Substitutions in a minibinder for bacterial serine acetyltransferase

Target, bacterial serine acetyltransferase: MAHNTKSIELTCKLEAESLDKYRQLLPEKVEKIVESCSDTECYTHIDYDPIPSKAAVVVIIDKIREVLFPGYFSREKVDPVTLKYVIGQSVTTIFEMVSEQIINSIRHDCLKYSESCSDCVEQGQKICLDFLETIPEIRKTLATDVRATFEGDPAAKNYDEIVFSYPGIFAISVYRVAHTLYQLGVPLLPRIMTEYAHGETGIDIHNSLLDIRYSLFMLICRPTGVFQASPGCRAAPIP

Starting minibinder: SELEELEEKVMKEIIEVVKERLGYDDSDEELKKKIPLRVASVTKDDDGDITQVVFHGYLPEGGWYFLVIVDRKN

Modelled complex:
């Protein structure tokens, strides 16, 4: 007992001393990393607002989906009496979160390219209001996507299953929103949103110029949108 | 018409994607027959000029769906 107790105490001291020893080396490693920020061949992003985080983009997407498909993704039941208030709450949250990201994206481009940065807050808020005005039309177009998915997938049981669970509908929803923001002139955020949707679903995006007047965005997806195959379905070939 | 011209250009892009990314070796004419392309929406400005067209393309062989958005630049 006594001999074993003394040995345990010595072991704990050696472990504590080892941790302190290596922690004391951290300031030197920090200094070298900081020094590397002066290298113009490296990429350093100091004095700019942060770009939208992945976590912020996920929350924004989830909130927008709540108004694109009312009642499908809400934690609470939505009924005809409460619908206006539920939508009002969601729209207010979307306005606050999305306008902040638009403002940050506009300010980033203004500062980075030495352009005038007057009224970035007002500009971002106006763009967000314009975006919110497009939601009813996006909803109409998404309804056509749900119907096309149902018609093209013999395994689909009903439209609700497609809205609730199909990764393809998630990806198309994100893309249509991102495309609208792109058309409104929002920098950075539309690309981050579509890259997130691609990472979550594996659905490809193809961009092209059709001619001098028109550009093209193409989503290439399967109605089931997952790597798990149903009978008669398979994953897209890798080129 | 302008819509018909856009549809032809969109079909060409879909065929290129189908051949190069999805690995189909069918001829262009065979793929055009296999891929129904539908106009989902047309948006016009006050002068009646097209500003956006949305197409839906579907390739039953393999279950591929193409959502294509064509936008006027500006």
């Amino acid at each position: 007992m006594a001999h074993n107790t003394k040995s345990i105490e010595l072991t704990c001291k050696l472990e504590a001393e080892s941790l302190d020893k290596y922690r004391q080396l951290l300031p030197e490693k920090v200094e070298k990393i900081v020094e590397s920020c002066s290298d113009t061949e490296c990429y350093t992003h100091i004095d700019y607002d942060p770009i939208p985080s992945k976590a912020a983009v996920v929350v924004i997407i989830d909130k927008i989906r709540e108004v694109l498909f009312p009642g499908y993704f809400s934690r609470e039941k939505v009924d005809p009496v409460t619908l206006k208030y539920v939508i009002g709450q969601s729209v207010t949250t979307i306005f606050e979160m999305v306008s902040e990201q638009i403002i940050n994206s506009i300010r980033h481009d203004c500062l980075k390219y030495s352009e005038s940065c007057s009224d970035c807050v007002e500009q971002g808020q106006k763009i967000c209001l314009d975006f919110l005005e497009t939601i009813p039309e996006i909803r109409k177009t998404l309804a056509t996507d749900v119907r096309a998915t149902f018609e093209g997938d013999p395994a689909a049981k009903n439209y609700d299953e497609i809205v609730f669970s199909y990764p393809g509908i998630f990806a198309i929803s994100v893309y249509r929103v991102a495309h609208t923001l792109y058309q409104l002139g929002v920098p950075l955020l539309p690309r981050i949103m579509t890259e997130y949707a691609h990472g979550e679903t594996g659905i490809d995006i193809h961009n092209s110029l059709l001619d001098i007047r028109y550009s093209l965005f193409m989503l290439i997806c399967r109605p089931t949108g997952v790597f798990q195959a149903s009978p008669g379905c398979r994953a897209a070939p890798i080129p | 018409s302008e819509l018909e011209e856009l549809e032809e250009k969109v079909m060409k892009e879909i065929i290129e994607v189908v051949k190069e990314r999805l690995g189909y070796d069918d001829s262009d004419e065979e793929l055009k027959k296999k891929i129904p392309l539908r106009v989902a929406s047309v948006t016009k400005d006050d002068d009646g000029d097209i500003t956006q067209v949305v197409f839906h393309g579907y390739l039953p062989e393999g279950g591929w769906y193409f959502l294509v958005i064509v936008d006027r630049k500006n």

All structures and binding outcomes here are predictions, with no experimental affinity data behind them.

1. K73L changed a binder loop lysine that lay against the target's Ile212, Arg213 and Tyr214 and hydrogen-bonded to the Ile212 backbone. The substitution was predicted to be tolerated, and the starting design remained the parent. Leucine lost the Ile212 contacts but kept a backbone hydrogen bond with Arg213 and rested against Arg213, Tyr214 and Ser215, which probably made the lysine's charge dispensable.

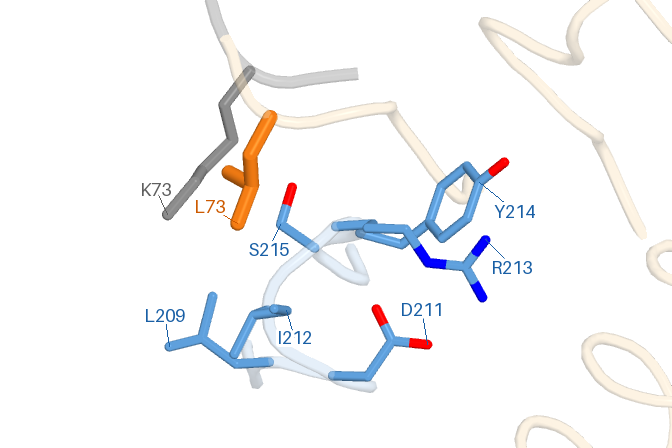
K73L near target Ile212, Arg213, Tyr214 and Ser215, with the old side chain gray, the new one orange and the target's residues blue. Here and below, any dashes link polar atoms that lie close in one sampled model; the text counts only contacts that most of the models share.

2. V70E put an acid in the binder's third strand, where valine had touched the target's Leu210 and Tyr214. Computed binding stayed about level, so the parent was retained. The pose shifted, and the glutamate hydrogen-bonded to target His179 while its backbone paired with Ser215. These polar contacts may have offset the lost hydrophobic ones.

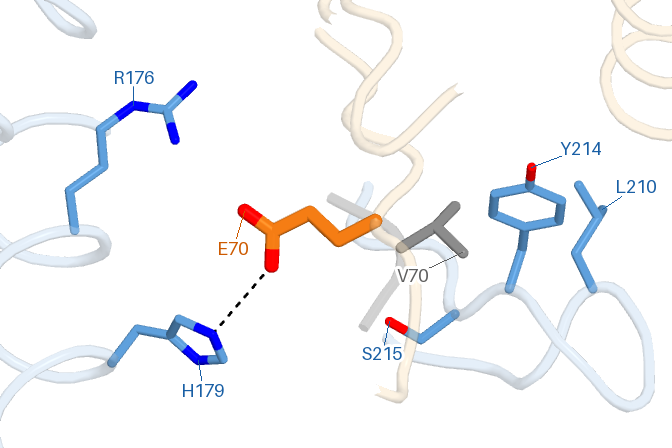
V70E with target Arg176, His179, Leu210, Tyr214 and Ser215.

3. E20Y replaced a glutamate in the binder's first helix that had no lasting contact with the target. By the model, the mutant was no more or less likely to bind, and it was not kept. Tyrosine made no stable contact either, so the position probably lay outside the interface.

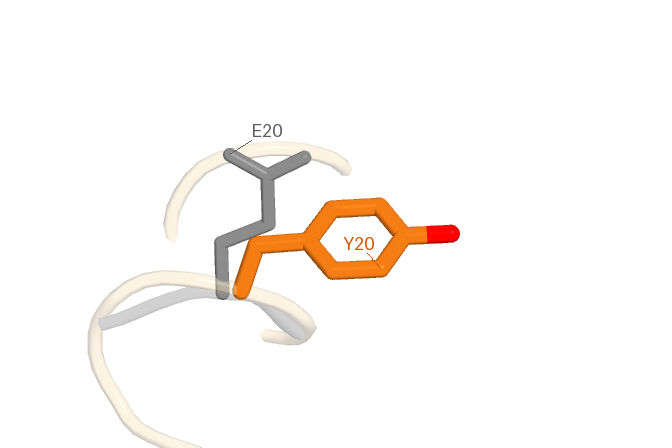
E20Y, with no target residue near enough to be drawn.

4. R21Y/R72Y exchanged two binder arginines: Arg21 in the first helix, which touched target Ile220, and Arg72 in the third strand, which touched target Tyr214. The pair was disfavored by the calculation and dropped. The mutant could not be placed reliably on the target. Rigid rings may have fitted poorly where flexible, charged side chains had been, but either substitution or both could have been responsible.

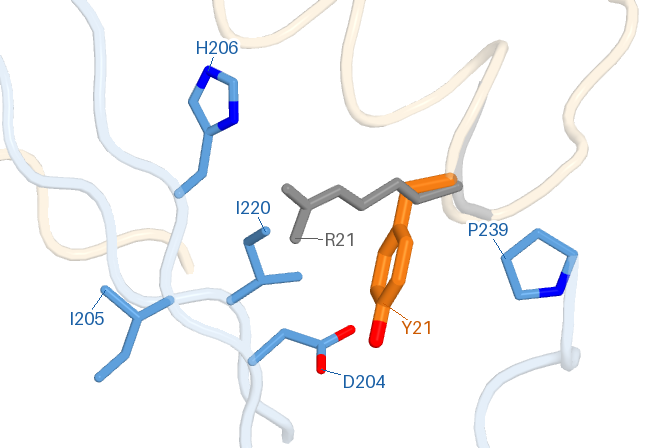
R21Y overlaid on the parent's pose, with target Asp204, Ile205, His206 and Ile220.

5. D71S altered a residue in the binder's third strand whose only contact was a backbone hydrogen bond with target Ser215. Computed binding went up, and this mutant became the parent. Serine preserved that bond, while binder Ala40 gained contact with target Ala148 and binder Tyr65 with target Cys233. A smaller, uncharged side chain may have let the sheet settle more comfortably, although the local contacts did not show why.

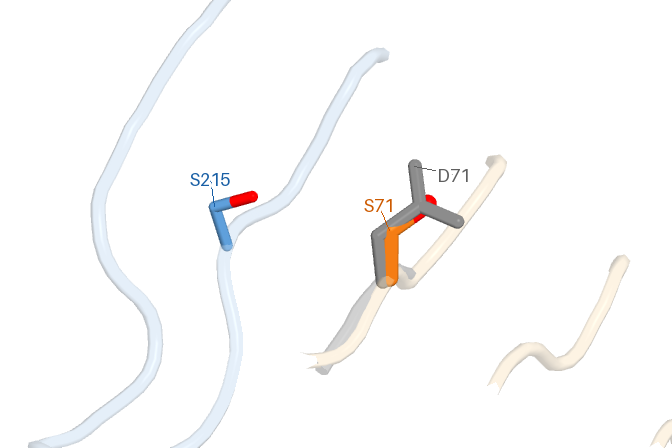
D71S beside target Ser215.

6. L6W/K9Y introduced two aromatics into the binder's first helix, where Leu6 had leaned on target Tyr214 and Lys9 had formed a salt bridge with target Asp211. The result was a large predicted loss, and the parent stood. No dependable binding arrangement emerged. Tyrosine could not supply the salt bridge and tryptophan may have crowded Tyr214, but the two effects were not separated.

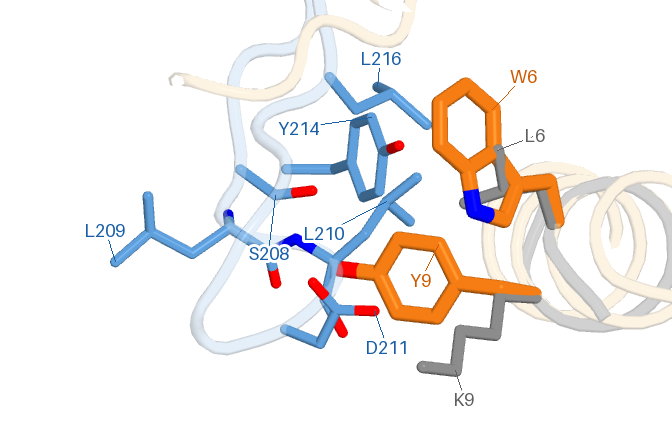
L6W/K9Y overlaid on the parent's pose, with target Leu210, Asp211, Tyr214 and Leu216.

7. R38H replaced an arginine in the binder's first strand that touched target Glu151 and hydrogen-bonded to its backbone. The calculation was indifferent, and the substitution was left behind. Histidine made no persistent target contact, and binder Ala40 and His56 both lost touch with target Ala148. The arginine's interactions apparently contributed little.

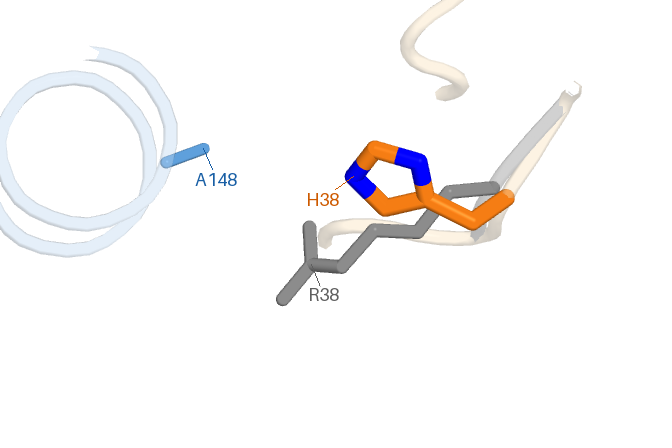
R38H with target Ala148.

8. F66W enlarged a ring in the binder's third strand that sat on the target's Met218 and Ile220. This was predicted to be damaging, so phenylalanine stayed. Tryptophan retained Ile220 but lost Met218. In the helix, binder Arg21 gained a hydrogen bond to target His206, while binder Glu13 lost contact with target Leu210. The larger indole probably fitted this hydrophobic patch less well and disturbed the helix alongside it.

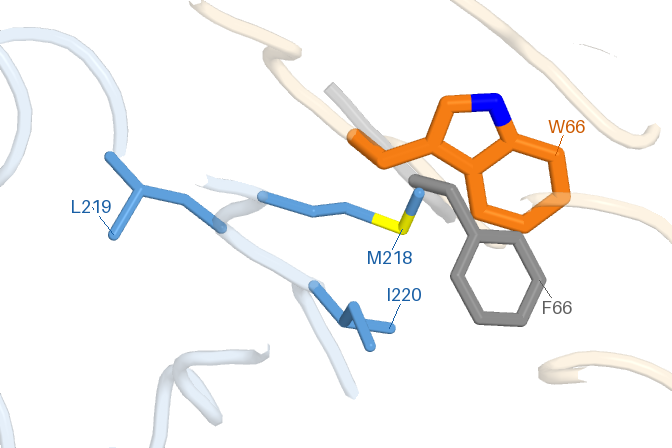
F66W against target Met218, Leu219 and Ile220.

9. K9R/Q52R placed arginines at binder Lys9, the salt-bridge partner of target Asp211, and at Gln52 in the second strand, which only grazed target Thr141, Thr144 and Arg176. The mutant was more likely to bind, by the model, and took over as the parent. Arg9 hydrogen-bonded to the backbone of target Leu210 in place of the salt bridge. Arg52 lay against target Ala148 and formed a salt bridge with Glu151, despite the nearby positive charge of Arg147. Binder His56 also picked up a hydrogen bond to the target's Gly152 backbone. Arginine's reach plausibly helped, but neither substitution was tested alone.

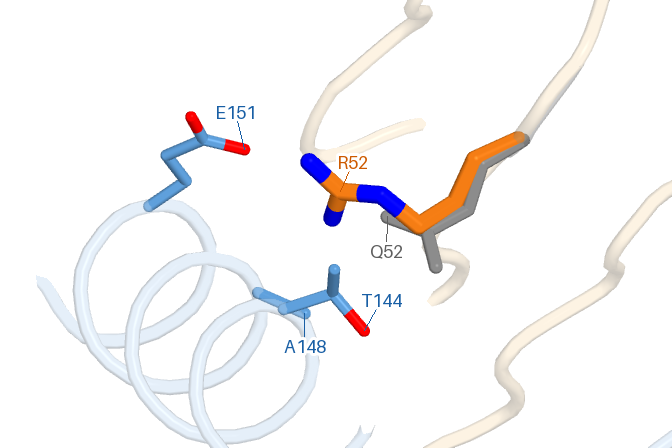
Q52R with target Thr144, Ala148 and Glu151.

10. V70T swapped the binder valine touching target Leu210 and Tyr214 for a polar residue of similar shape. It made little difference to computed binding and was not adopted. As with glutamate, the pose moved, both hydrophobic contacts disappeared, and the backbone paired with target Ser215. Valine thus seemed to influence how the binder sat more than how well it was predicted to bind.

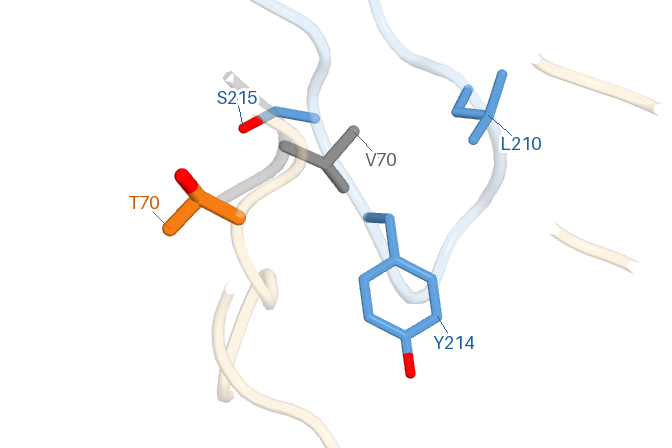
V70T with target Leu210, Tyr214 and Ser215.

11. R38G/S71A trimmed binder Arg38, which had no regular target contact in this parent, and Ser71, whose backbone paired with target Ser215. Together they were predicted to be tolerated, leaving the parent unchanged. Gly38 made no stable contact and Ala71 kept the pairing, though binder His56 lost its contacts with target Gly152 and Pro231. This suggested that the earlier predicted gain at position 71 owed more to removing aspartate than to adding serine's hydroxyl.

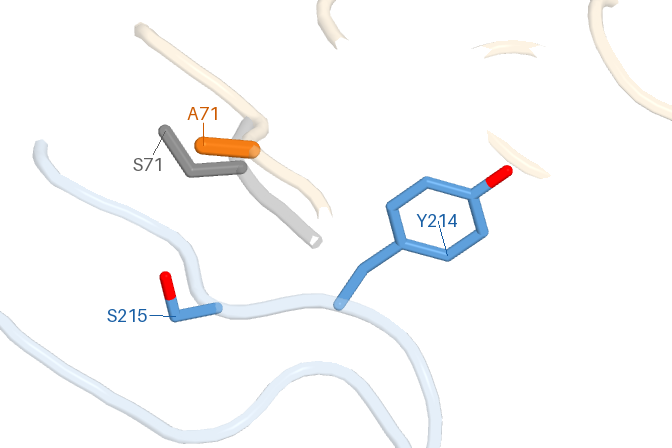
S71A beside target Tyr214 and Ser215.

12. I69L moved the side-chain branch of a residue in the binder's third strand that touched target Ala148 and paired through its backbone with Phe217. Computed binding went down sharply, and isoleucine was retained. Leucine kept both interactions, so the local contacts did not explain the drop. Farther away, binder Tyr58 lost target Ala229 and binder Tyr65 lost target Ser230. Isoleucine's beta branching, which suits strands, may have helped hold the sheet in shape.

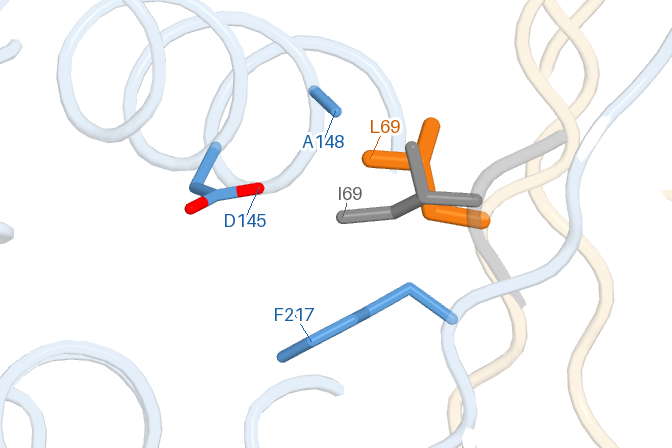
I69L with target Asp145, Ala148 and Phe217.

13. G62I added a side chain to a binder loop glycine whose backbone hydrogen-bonded to target Arg222. There was no clear predicted gain or loss, and the parent carried on. Isoleucine lost that bond and merely brushed target Pro223, while binder Trp64 lost contact with target Cys221. The loop appeared to be a forgiving edge of the interface.

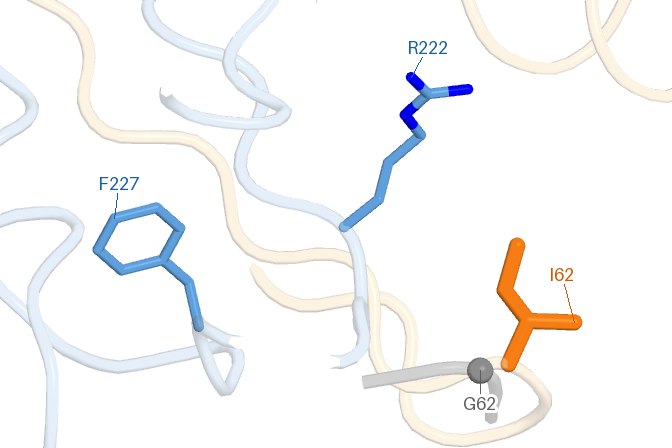
G62I near target Arg222 and Phe227.

14. H56N shortened a residue in the binder's second strand that touched target Gly152 and Pro231 and hydrogen-bonded to the Gly152 backbone. The calculation favored it, making this the next parent. Asparagine kept the hydrogen bond but gave up the ring's other contacts. A compact amide may have fitted better beside these target loops, though no new contact accounted for the predicted gain.

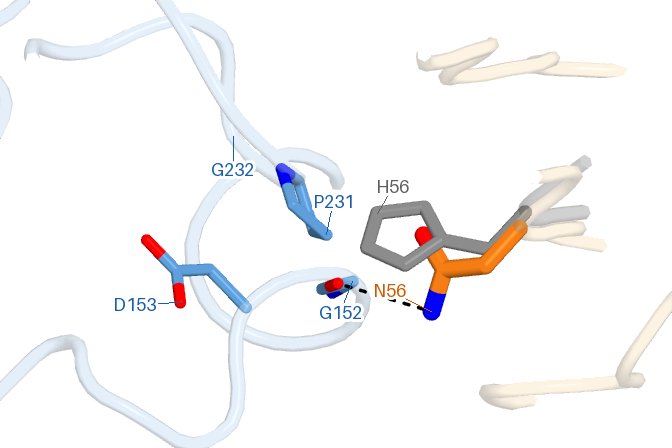
H56N with target Gly152, Asp153, Pro231 and Gly232.

15. L67F put a ring in the binder's third strand, where leucine touched target Thr149 and paired through its backbone with Leu219. The substitution was predicted to be advantageous and was kept. Phenylalanine preserved both interactions and also reached target Ala148, Gly152 and Pro231. Binder Ala40 and Val54 gained contact with Gly152 as well. Filling the space over these small target residues probably outweighed the loss of hydrogen bonds from binder Ser41 to Glu151 and from binder Asn56 to Gly152.

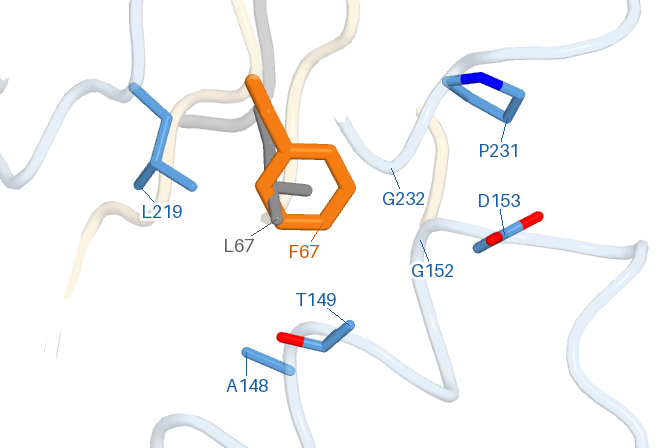
L67F with target Ala148, Thr149, Gly152, Leu219 and Pro231.

The best design overall was K9R/Q52R/H56N/L67F/D71S, which had a confidently modelled interface and was predicted to be far more likely to bind than the starting minibinder.

Final sequence: SELEELEERVMKEIIEVVKERLGYDDSDEELKKKIPLRVASVTKDDDGDITRVVFNGYLPEGGWYFFVIVSRKN

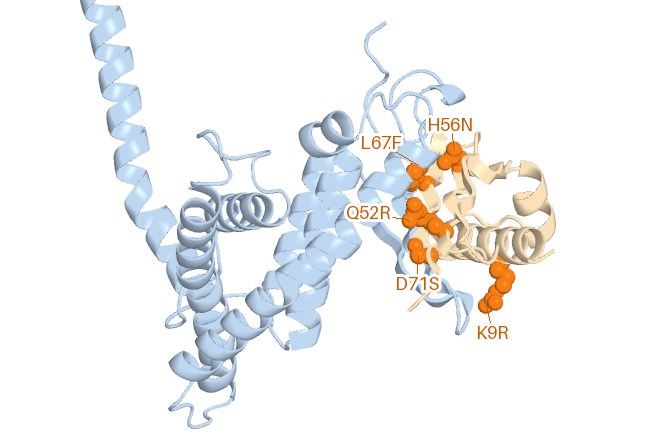
The whole final complex, with the target pale blue, the binder pale orange and the side chains that differ from the start as orange spheres.

For this target, the predictions favored a binder strand, residues 65 to 71, paired through its backbone with target Cys221, Leu219, Phe217 and Ser215. Along that strand, they preferred Phe66 over Met218 and Ile220, Phe67 over Ala148, Thr149, Gly152 and Pro231, isoleucine at 69, and a small neutral residue at 71. In the neighboring strand, they favored a compact asparagine at 56. Arginines at binder positions 9 and 52 were favored as a pair and faced target Asp211 and Glu151 in the final model. The binder's helix covered target Tyr214 with Leu6 and bonded to His206 and Ser208 through Glu13, which was never varied.

Binder positions 20, 38, 62, 70 and 73 accepted the substitutions tried with little predicted effect. The calculations argued against tryptophan at 66, the aromatic pairs L6W/K9Y and R21Y/R72Y, and even the conservative-looking leucine at 69.